# Shaping a nanobody against a DUF2007 protein

The target is a DUF2007 domain-containing protein from Flavobacteriaceae. Its binding site centres on an exposed β-strand, flanked by loops and helices.

Target sequence: MTVPNRHIKLYTGSFIEIQRLQLDLNDAEIPFFIKNNNESAKLAGFGSLSDSVELHIFAADLERATNILNALKSELNS

Starting nanobody sequence: QVQLVESGGGLVQAGGSLRLSCAASGRTFSIKAMGWFRQAPGKEREIVGAIHWKTGYTYYADSVRGRVTISRDYAQNTVYLQMNSLKPEDTAVYYCAASDTSALYSSNAAEYYDYWGQGTQVTVSS

Computed backbone of the complex, before any changes:
């Protein structure tokens, strides 16, 4: 049961966008990784940066995760 | 309401191996990920690796990649950390953690790992 340790960036967005995306990925049982660049800015005394949260997934899940992302983008663009 | 109990820590010589276990009990149906973390004196707690419960996908920190393996016993709600080729810098308290999300790693681990064990000491002597 060895899956490559490599993961790819699926989406970079705001805190709210990423929270929505991770709820859908949770429901689909797709593992993901979060890189939140705001923590570095906060520690240095800077405020939050817009579109600074990255969500990554394993490459094997790219097709499923992209379908979920596209459905979410369609919903948010109404 | 998930309880995590680590075991298997101890003293080992450099180059040796050690297997840690973490048994989960309570409301374990909600667990989607389990991870191993470690904290050496005076250092920040860092991820060692994680496993996604349903898929078995694993993640390993670069500092241990190739020397550790995480596995699970699905029926007993137990995760293992096999550590090989141990070095003195692996000396730390090792913690088991569990998450209700499929997040394997986050820059802020406290946000995603809600349940933590009490830790087990691993000491690697030269």
């Amino acid at each position: 049961m060895t899956v490559p340790n490599r993961h790819i960036k699926l989406y970079t967005g705001s805190f709210i966008e990423i929270q929505r995306l991770q709820l859908d990925l949770n429901d689909a049982e797709i593992p993901f990784f979060i890189k939140n660049n705001n923590e570095s800015a906060k520690l240095a005394g800077f405020g939050s940066l817009s579109d600074s949260v990255e969500l990554h997934i394993f490459a094997a899940d790219l097709e499923r995760a992209t379908n979920i992302l596209n459905a979410l983008k369609s919903e948010l663009n109404s | 309401q998930v309880q995590l109990v680590e075991s298997g820590g101890g003293l080992v010589q450099a180059g040796g191996s050690l297997r840690l276990s973490c048994a989960a009990s309570g409301r374990t149906f909600s667990i989607k990920a389990m991870g191993w973390f470690r904290q050496a004196p005076g250092k920040e707690r860092e991820i060692v690796g994680a496993i996604h419960w349903k898929t078995g996908y694993t993640y390993y920190a670069d500092s241990v990649r190739g020397r550790v393996t995480i596995s699970r016993d699905y029926a007993q709600n137990t995760v293992y950390l096999q550590m090989n080729s141990l070095k003195p810098e692996d000396t730390a308290v090792y913690y088991c953690a569990a998450s209700d999300t499929s997040a394997l790693y986050s820059s802020n681990a406290a946000e995603y790992y809600d349940y933590w064990g009490q830790g087990t000491q691993v000491t690697v002597s030269s």

Numbering runs sequentially along each chain, without an antibody scheme. All structures and mutation effects here are computed predictions, not measurements.

Initially, the binder's CDR3 loop pairs with the backbone of target Phe32 and Ile34, CDR2 covers target Pro31, Phe33 and Phe58, and CDR1 reaches target Glu29. Each candidate adds mutations to the template, the best binder so far.

## Candidate 1

Predicted affinity for Tyr59→Leu + Ser102→Arg + Leu104→Phe drops sharply. In the template, binder Tyr59 and Leu104 share target Phe33, while binder Ser102 hydrogen-bonds through its backbone to target Asn26 and Phe32. The candidate has no reliable bound structure, so crowding by the larger CDR3 side chains is only a possibility.

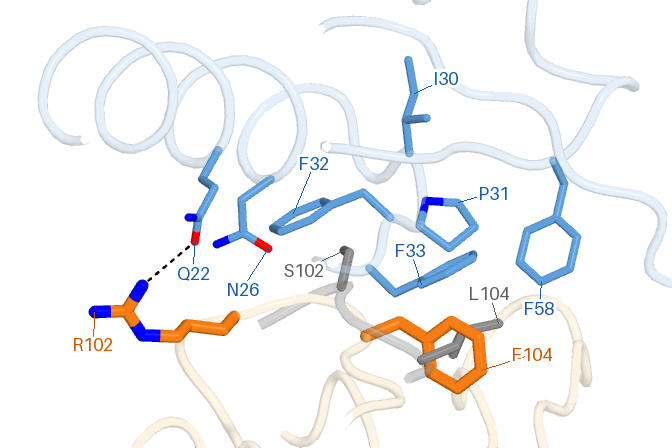
Leu104→Phe and Ser102→Arg near target Asn26, Phe32, Phe33 and Phe58, with old side chains gray, new ones orange and target residues blue. These views use one predicted model apiece and draw its polar contacts as dashes; a bond that most other predictions lack is treated as absent in the text.

## Candidate 2

The Lys32→Asp + Thr55→Trp variant is predicted to bind far less tightly than the template. Binder Lys32 forms a salt bridge with target Glu29, which aspartate would probably repel. Binder Thr55 only grazes target Glu29 and Pro31, and tryptophan may not fit there. The new contacts are uncertain.

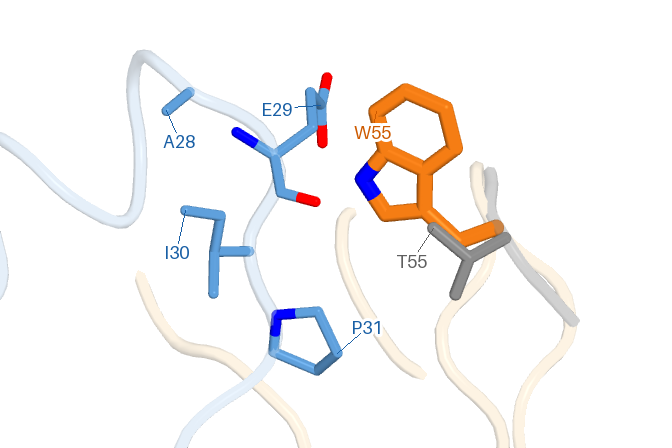
Thr55→Trp overlaid on the template's pose, near target Glu29 and Pro31.

## Candidate 3

The expected effect of Tyr57→Ile + Tyr59→Asn is much weaker binding. Binder Tyr57 rests against target Val3, Pro31 and Phe58, and binder Tyr59 against target Phe33. No dependable complex emerges, perhaps because the smaller replacements cannot cover this nonpolar patch as broad rings do.

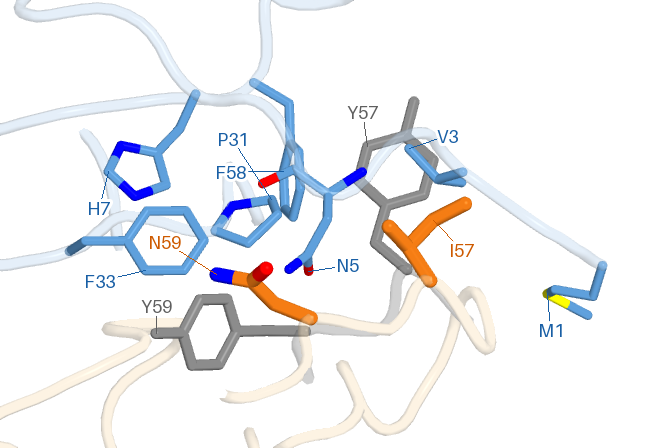
Tyr57→Ile and Tyr59→Asn overlaid on the template's pose, near target Pro31, Phe33 and Phe58.

## Candidate 4

Relative to the template, Lys32→Val + Tyr57→Phe + Tyr59→Phe greatly weakens the modelled association. The rings that cover target Phe33 and Phe58 survive, yet the binder cannot be placed confidently. Valine cannot form the salt bridge to target Glu29, a plausible cause, although the missing tyrosine hydroxyls may also matter.

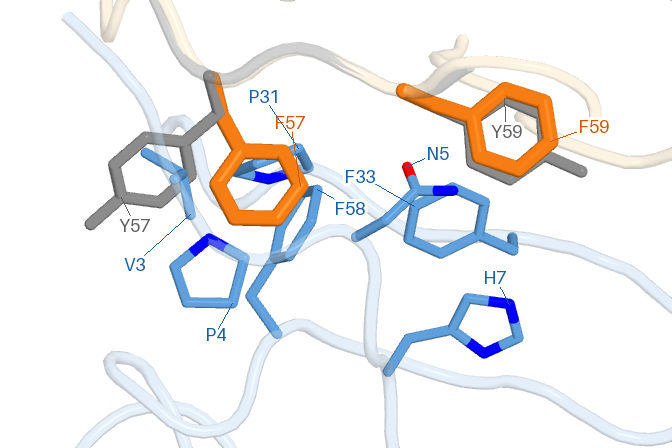
Tyr57→Phe and Tyr59→Phe overlaid on the template's pose, near target Val3, Phe33 and Phe58.

## Candidate 5

Predicted affinity for Gly56→Pro + Ser102→Tyr falls steeply. Binder Gly56 has no lasting target contact, whereas binder Ser102 lies against target Phe32. Proline could restrict CDR2, or tyrosine could obstruct backbone pairing; without a trustworthy complex, this candidate cannot distinguish the two.

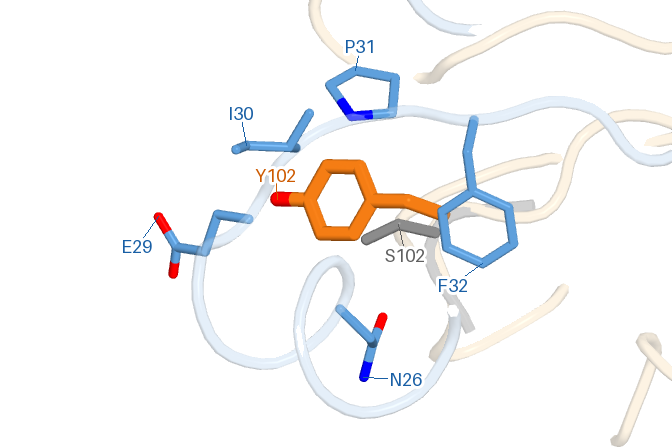
Ser102→Tyr beside target Asn26, Pro31 and Phe32.

## Candidate 6

The Thr58→Ile + Tyr59→Asn + Ser102→Leu variant is computed to bind far more loosely. Binder Thr58 is peripheral, but the other mutations remove the ring on target Phe33 and add bulk beside target Asn26 and Phe32. Either could hurt, though the new geometry is unresolved. The starting design remains the template.

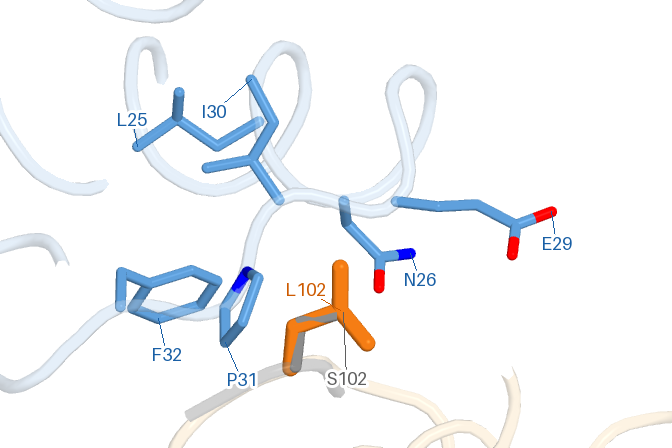
Ser102→Leu beside target Leu25, Asn26 and Phe32.

## Candidate 7

The expected effect of Ser102→Gly + Ala103→Ile is stronger binding, and both mutations enter the template. Binder Gly102 keeps the backbone hydrogen bonds to target Asn26 and Phe32 while giving up serine's packing. Binder Ile103 spans target Phe32 and Ile34, where alanine reached only Phe32.

Nearby, binder Ser106 settles against target Ile34, binder Ser107 loses its hydrogen bonds to target Ile34 and Asn36, and binder Tyr112 stops packing against target Gln22. Glycine may ease the close approach while isoleucine buries more nonpolar surface, but their contributions cannot be separated.

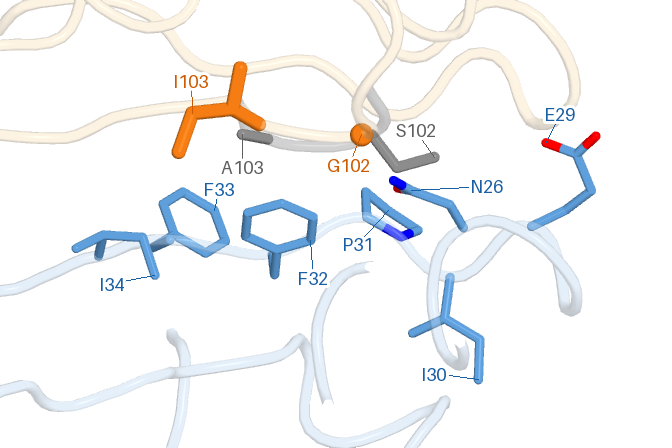
Ser102→Gly and Ala103→Ile along target Asn26, Phe32 and Ile34.

## Candidate 8

Relative to the new template, Leu104→Lys + Ser106→Asp + Tyr112→Lys severely weakens the predicted association. Binder Leu104 sits among target Pro31, Phe33 and Phe58, while binder Ser106 and Tyr112 touch target Ile34. No convincing arrangement is found. Charged groups are costly to remove from water, so they probably suit these hydrophobic surfaces poorly.

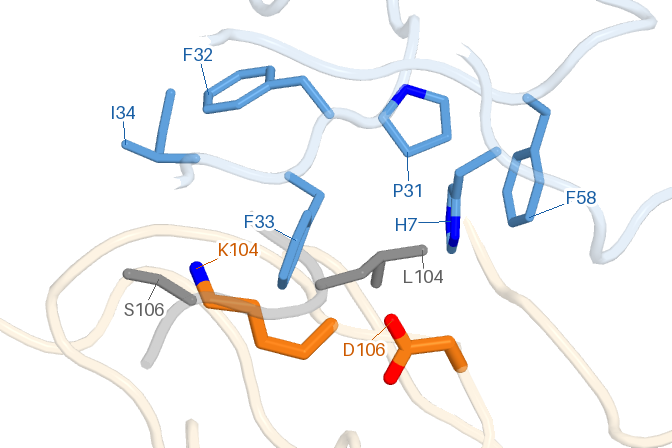
Leu104→Lys and Ser106→Asp near target Pro31, Phe33, Ile34 and Phe58.

## Candidate 9

Predicted affinity for Tyr105→Phe + Tyr112→Leu goes down sharply. Binder Phe105 preserves the packing against target Phe33 and the backbone bond to target Ile34. Binder Leu112, however, loses tyrosine's hold on Ile34, and binder Ser106 also lets go. Although binder Ser107 regains its hydrogen bonds, uncovering target Ile34 may cost more.

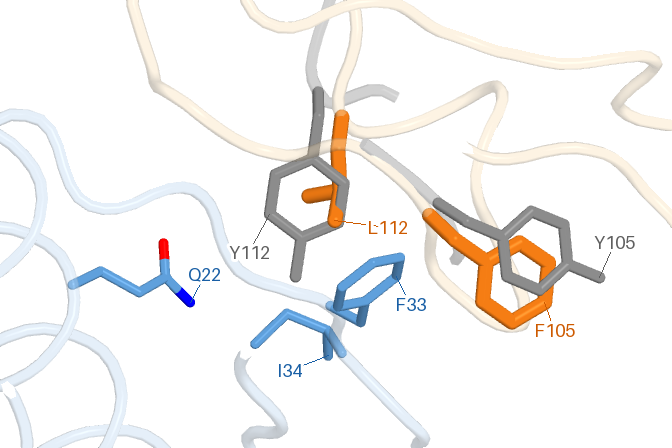
Tyr105→Phe and Tyr112→Leu near target Gln22, Phe33 and Ile34.

## Candidate 10

The Lys54→Arg + Gly102→Trp variant is predicted to bind much less tightly. Binder Lys54 lies against target Glu29, and arginine conserves its charge. Tryptophan seems the likelier problem, adding bulk where the binder's backbone meets target Asn26 and Phe32, but no reliable structure confirms this.

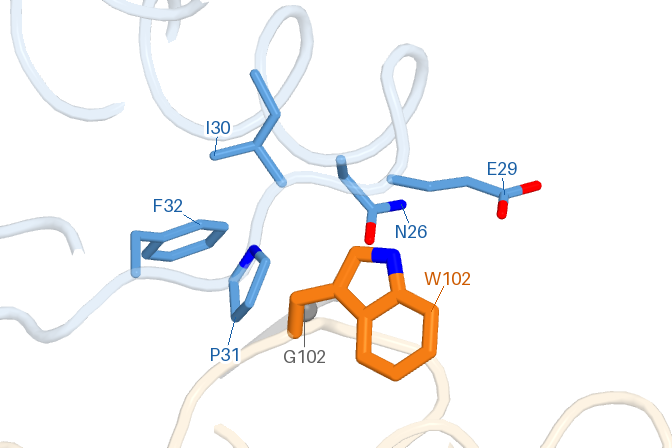
Gly102→Trp beside target Asn26, Glu29 and Phe32.

## Candidate 11

The expected effect of Tyr59→Asp + Leu104→Ile is far weaker binding. Binder Asp59 still touches target Phe33 and gains a salt bridge with target Arg6, but that arginine now lies near the like-charged binder Arg65. Binder Ile104 keeps leucine's contacts except with target Phe58. Repulsion and poorer packing plausibly outweigh the new ion pair.

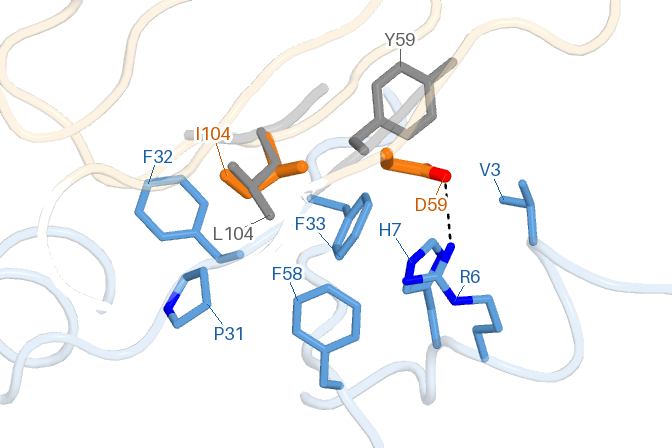
Leu104→Ile and Tyr59→Asp near target Arg6, Phe33 and Phe58.

## Candidate 12

Relative to the template, Thr55→Val + Tyr112→Arg weakens the modelled association. Binder Val55 meets target Pro31 more fully than threonine does. Binder Arg112, though, merely brushes target Gln22 and Ile34, and losing the aromatic cover on Ile34 may exceed that gain.

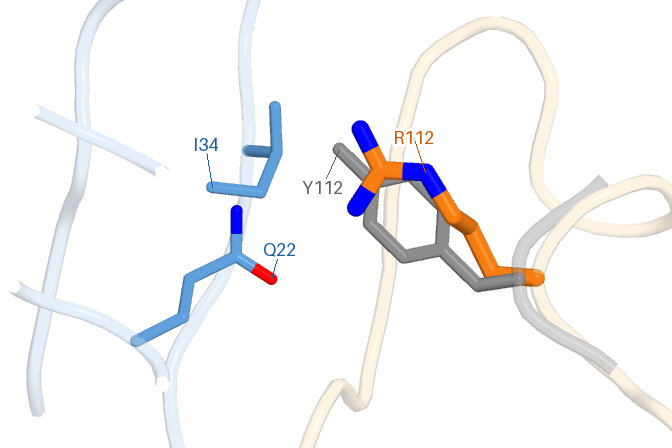
Tyr112→Arg near target Gln22 and Ile34.

## Candidate 13

Predicted affinity for Tyr105→Phe + Ser106→Asp goes down. Binder Phe105 again retains tyrosine's contacts, while binder Asp106 hardly reaches target Ile34, where serine packs. Candidate 9 shares Tyr105→Phe and fares worse, suggesting that Tyr112→Leu costs more than Ser106→Asp. The effect of removing the Tyr105 hydroxyl alone is unknown.

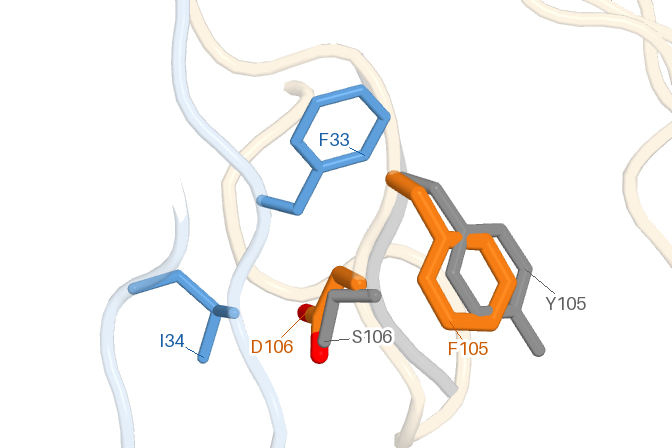
Tyr105→Phe and Ser106→Asp beside target Phe33 and Ile34.

## Candidate 14

The Gly102→Asp + Ile103→Val variant is computed to bind far less tightly. Its placement is uncertain, but aspartate would bring charge and bulk to the backbone pairing at target Phe32, and valine offers less surface to target Phe32 and Ile34. Candidate 7 remains the template.

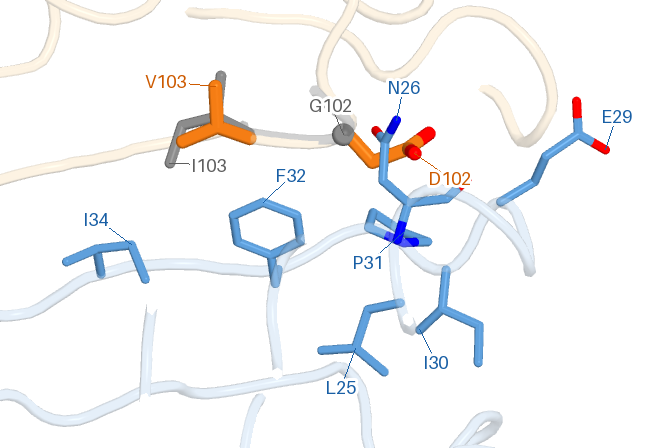
Gly102→Asp and Ile103→Val near target Asn26, Phe32 and Ile34.

## Candidate 15

The expected effect of Gly56→Pro + Leu104→Met + Asn108→Arg is stronger binding, and all three are carried forward. Binder Met104, flexible and nonpolar, preserves leucine's contacts, including target Phe58. Binder Arg108 leans on target Asn36, whereas asparagine had no steady partner. Binder Pro56, like glycine, makes no lasting contact; its tolerance here points toward Ser102→Tyr as the problem in candidate 5.

Elsewhere, binder Lys54 gains a salt bridge to target Glu29, binder Tyr57 packs against and hydrogen-bonds to target Asp61, and binder Ser106 leaves target Ile34. No single mutation can claim the improvement.

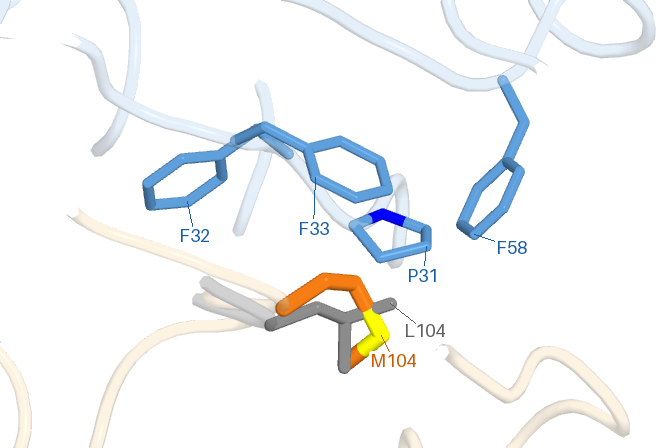
Leu104→Met among target Pro31, Phe32, Phe33 and Phe58.

## Candidate 16

Relative to this template, Ser107→Asp + Tyr112→Trp strengthens the predicted association, and both mutations are kept. Where binder Ser107 only skims the strand, Asp107 pairs with the backbone of target Ile34, packs against target Lys35 and Asn36, and hydrogen-bonds to the backbone and side chain of Asn36.

In the outgoing template, binder Tyr112 hydrogen-bonds to target Gln22 and touches target Phe32 and Ile34. Tryptophan gives up that bond but extends the packing onto the target helix at Ile18, Gln19 and Gln22. Both the polar anchoring and the broader ring may contribute.

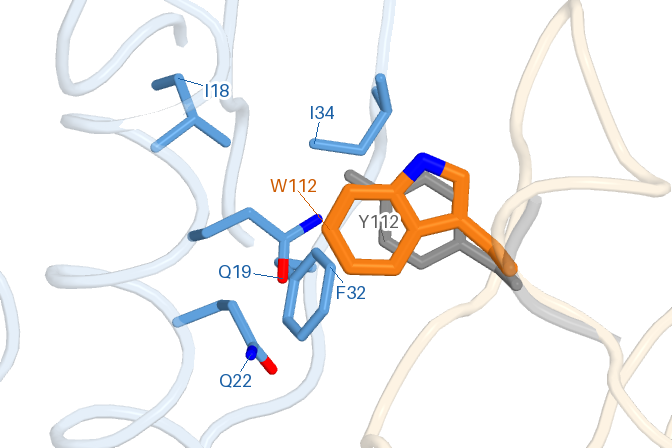
Tyr112→Trp near target Ile18, Gln19, Gln22, Phe32 and Ile34.

## Candidate 17

Predicted affinity for Tyr105→Lys + Ser106→His falls steeply. In the template, binder Tyr105 covers target Phe33 and pairs with the backbone of target Ile34, which binder Ser106 once again touches. The candidate has no credible docked structure; exchanging a ring for a charge and enlarging its neighbour may disrupt the pairing.

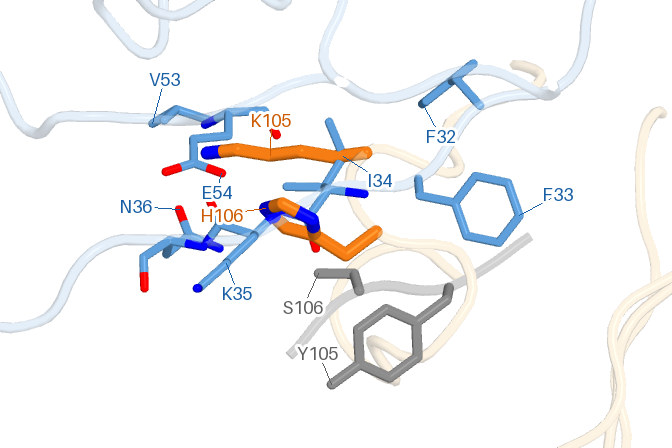
Tyr105→Lys and Ser106→His overlaid on the template's pose, near target Phe33, Ile34 and Lys35.

## The resulting design

Candidate 16 is the best overall, with predicted binding far stronger than at the start. It carries Gly56→Pro + Ser102→Gly + Ala103→Ile + Leu104→Met + Ser107→Asp + Asn108→Arg + Tyr112→Trp, and its interface is modelled with confidence.

Final sequence: QVQLVESGGGLVQAGGSLRLSCAASGRTFSIKAMGWFRQAPGKEREIVGAIHWKTPYTYYADSVRGRVTISRDYAQNTVYLQMNSLKPEDTAVYYCAASDTGIMYSDRAAEWYDYWGQGTQVTVSS

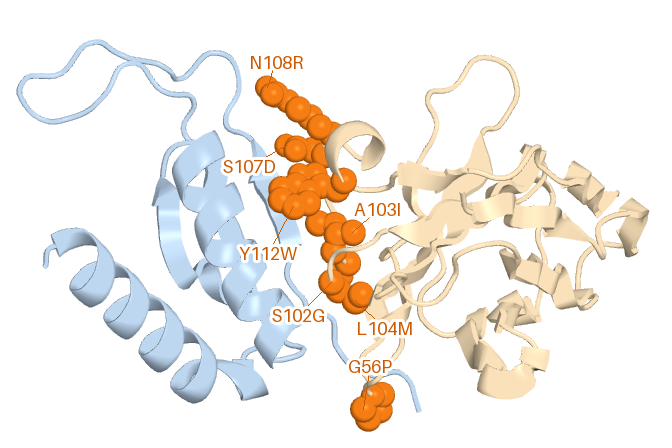
The whole final complex, with the target pale blue, the binder pale orange and side chains that differ from the start as orange spheres.

## What this target wants from a binder

The predictions favor a CDR3 that pairs with the backbone of target Phe32 and Ile34 and covers the surrounding nonpolar surface. On the binder, that means glycine at 102, isoleucine at 103, methionine or leucine at 104 to reach target Phe58, and tyrosine at 105 followed by a small serine. Binder Asp107 and Arg108 suit the polar end around target Asn36, and a large aromatic at binder position 112 bridges strand and helix.

Outside CDR3, they favor keeping binder Lys32 and Lys54 near target Glu29, and binder Tyr57 and Tyr59 over target Pro31, Phe33 and Phe58.

They disfavor bulk or charge at binder position 102, charged side chains on the hydrophobic patches, loss of the aromatic rings, and removal of the positive charge at binder position 32. Because every candidate combines mutations, these preferences for individual positions remain inferences.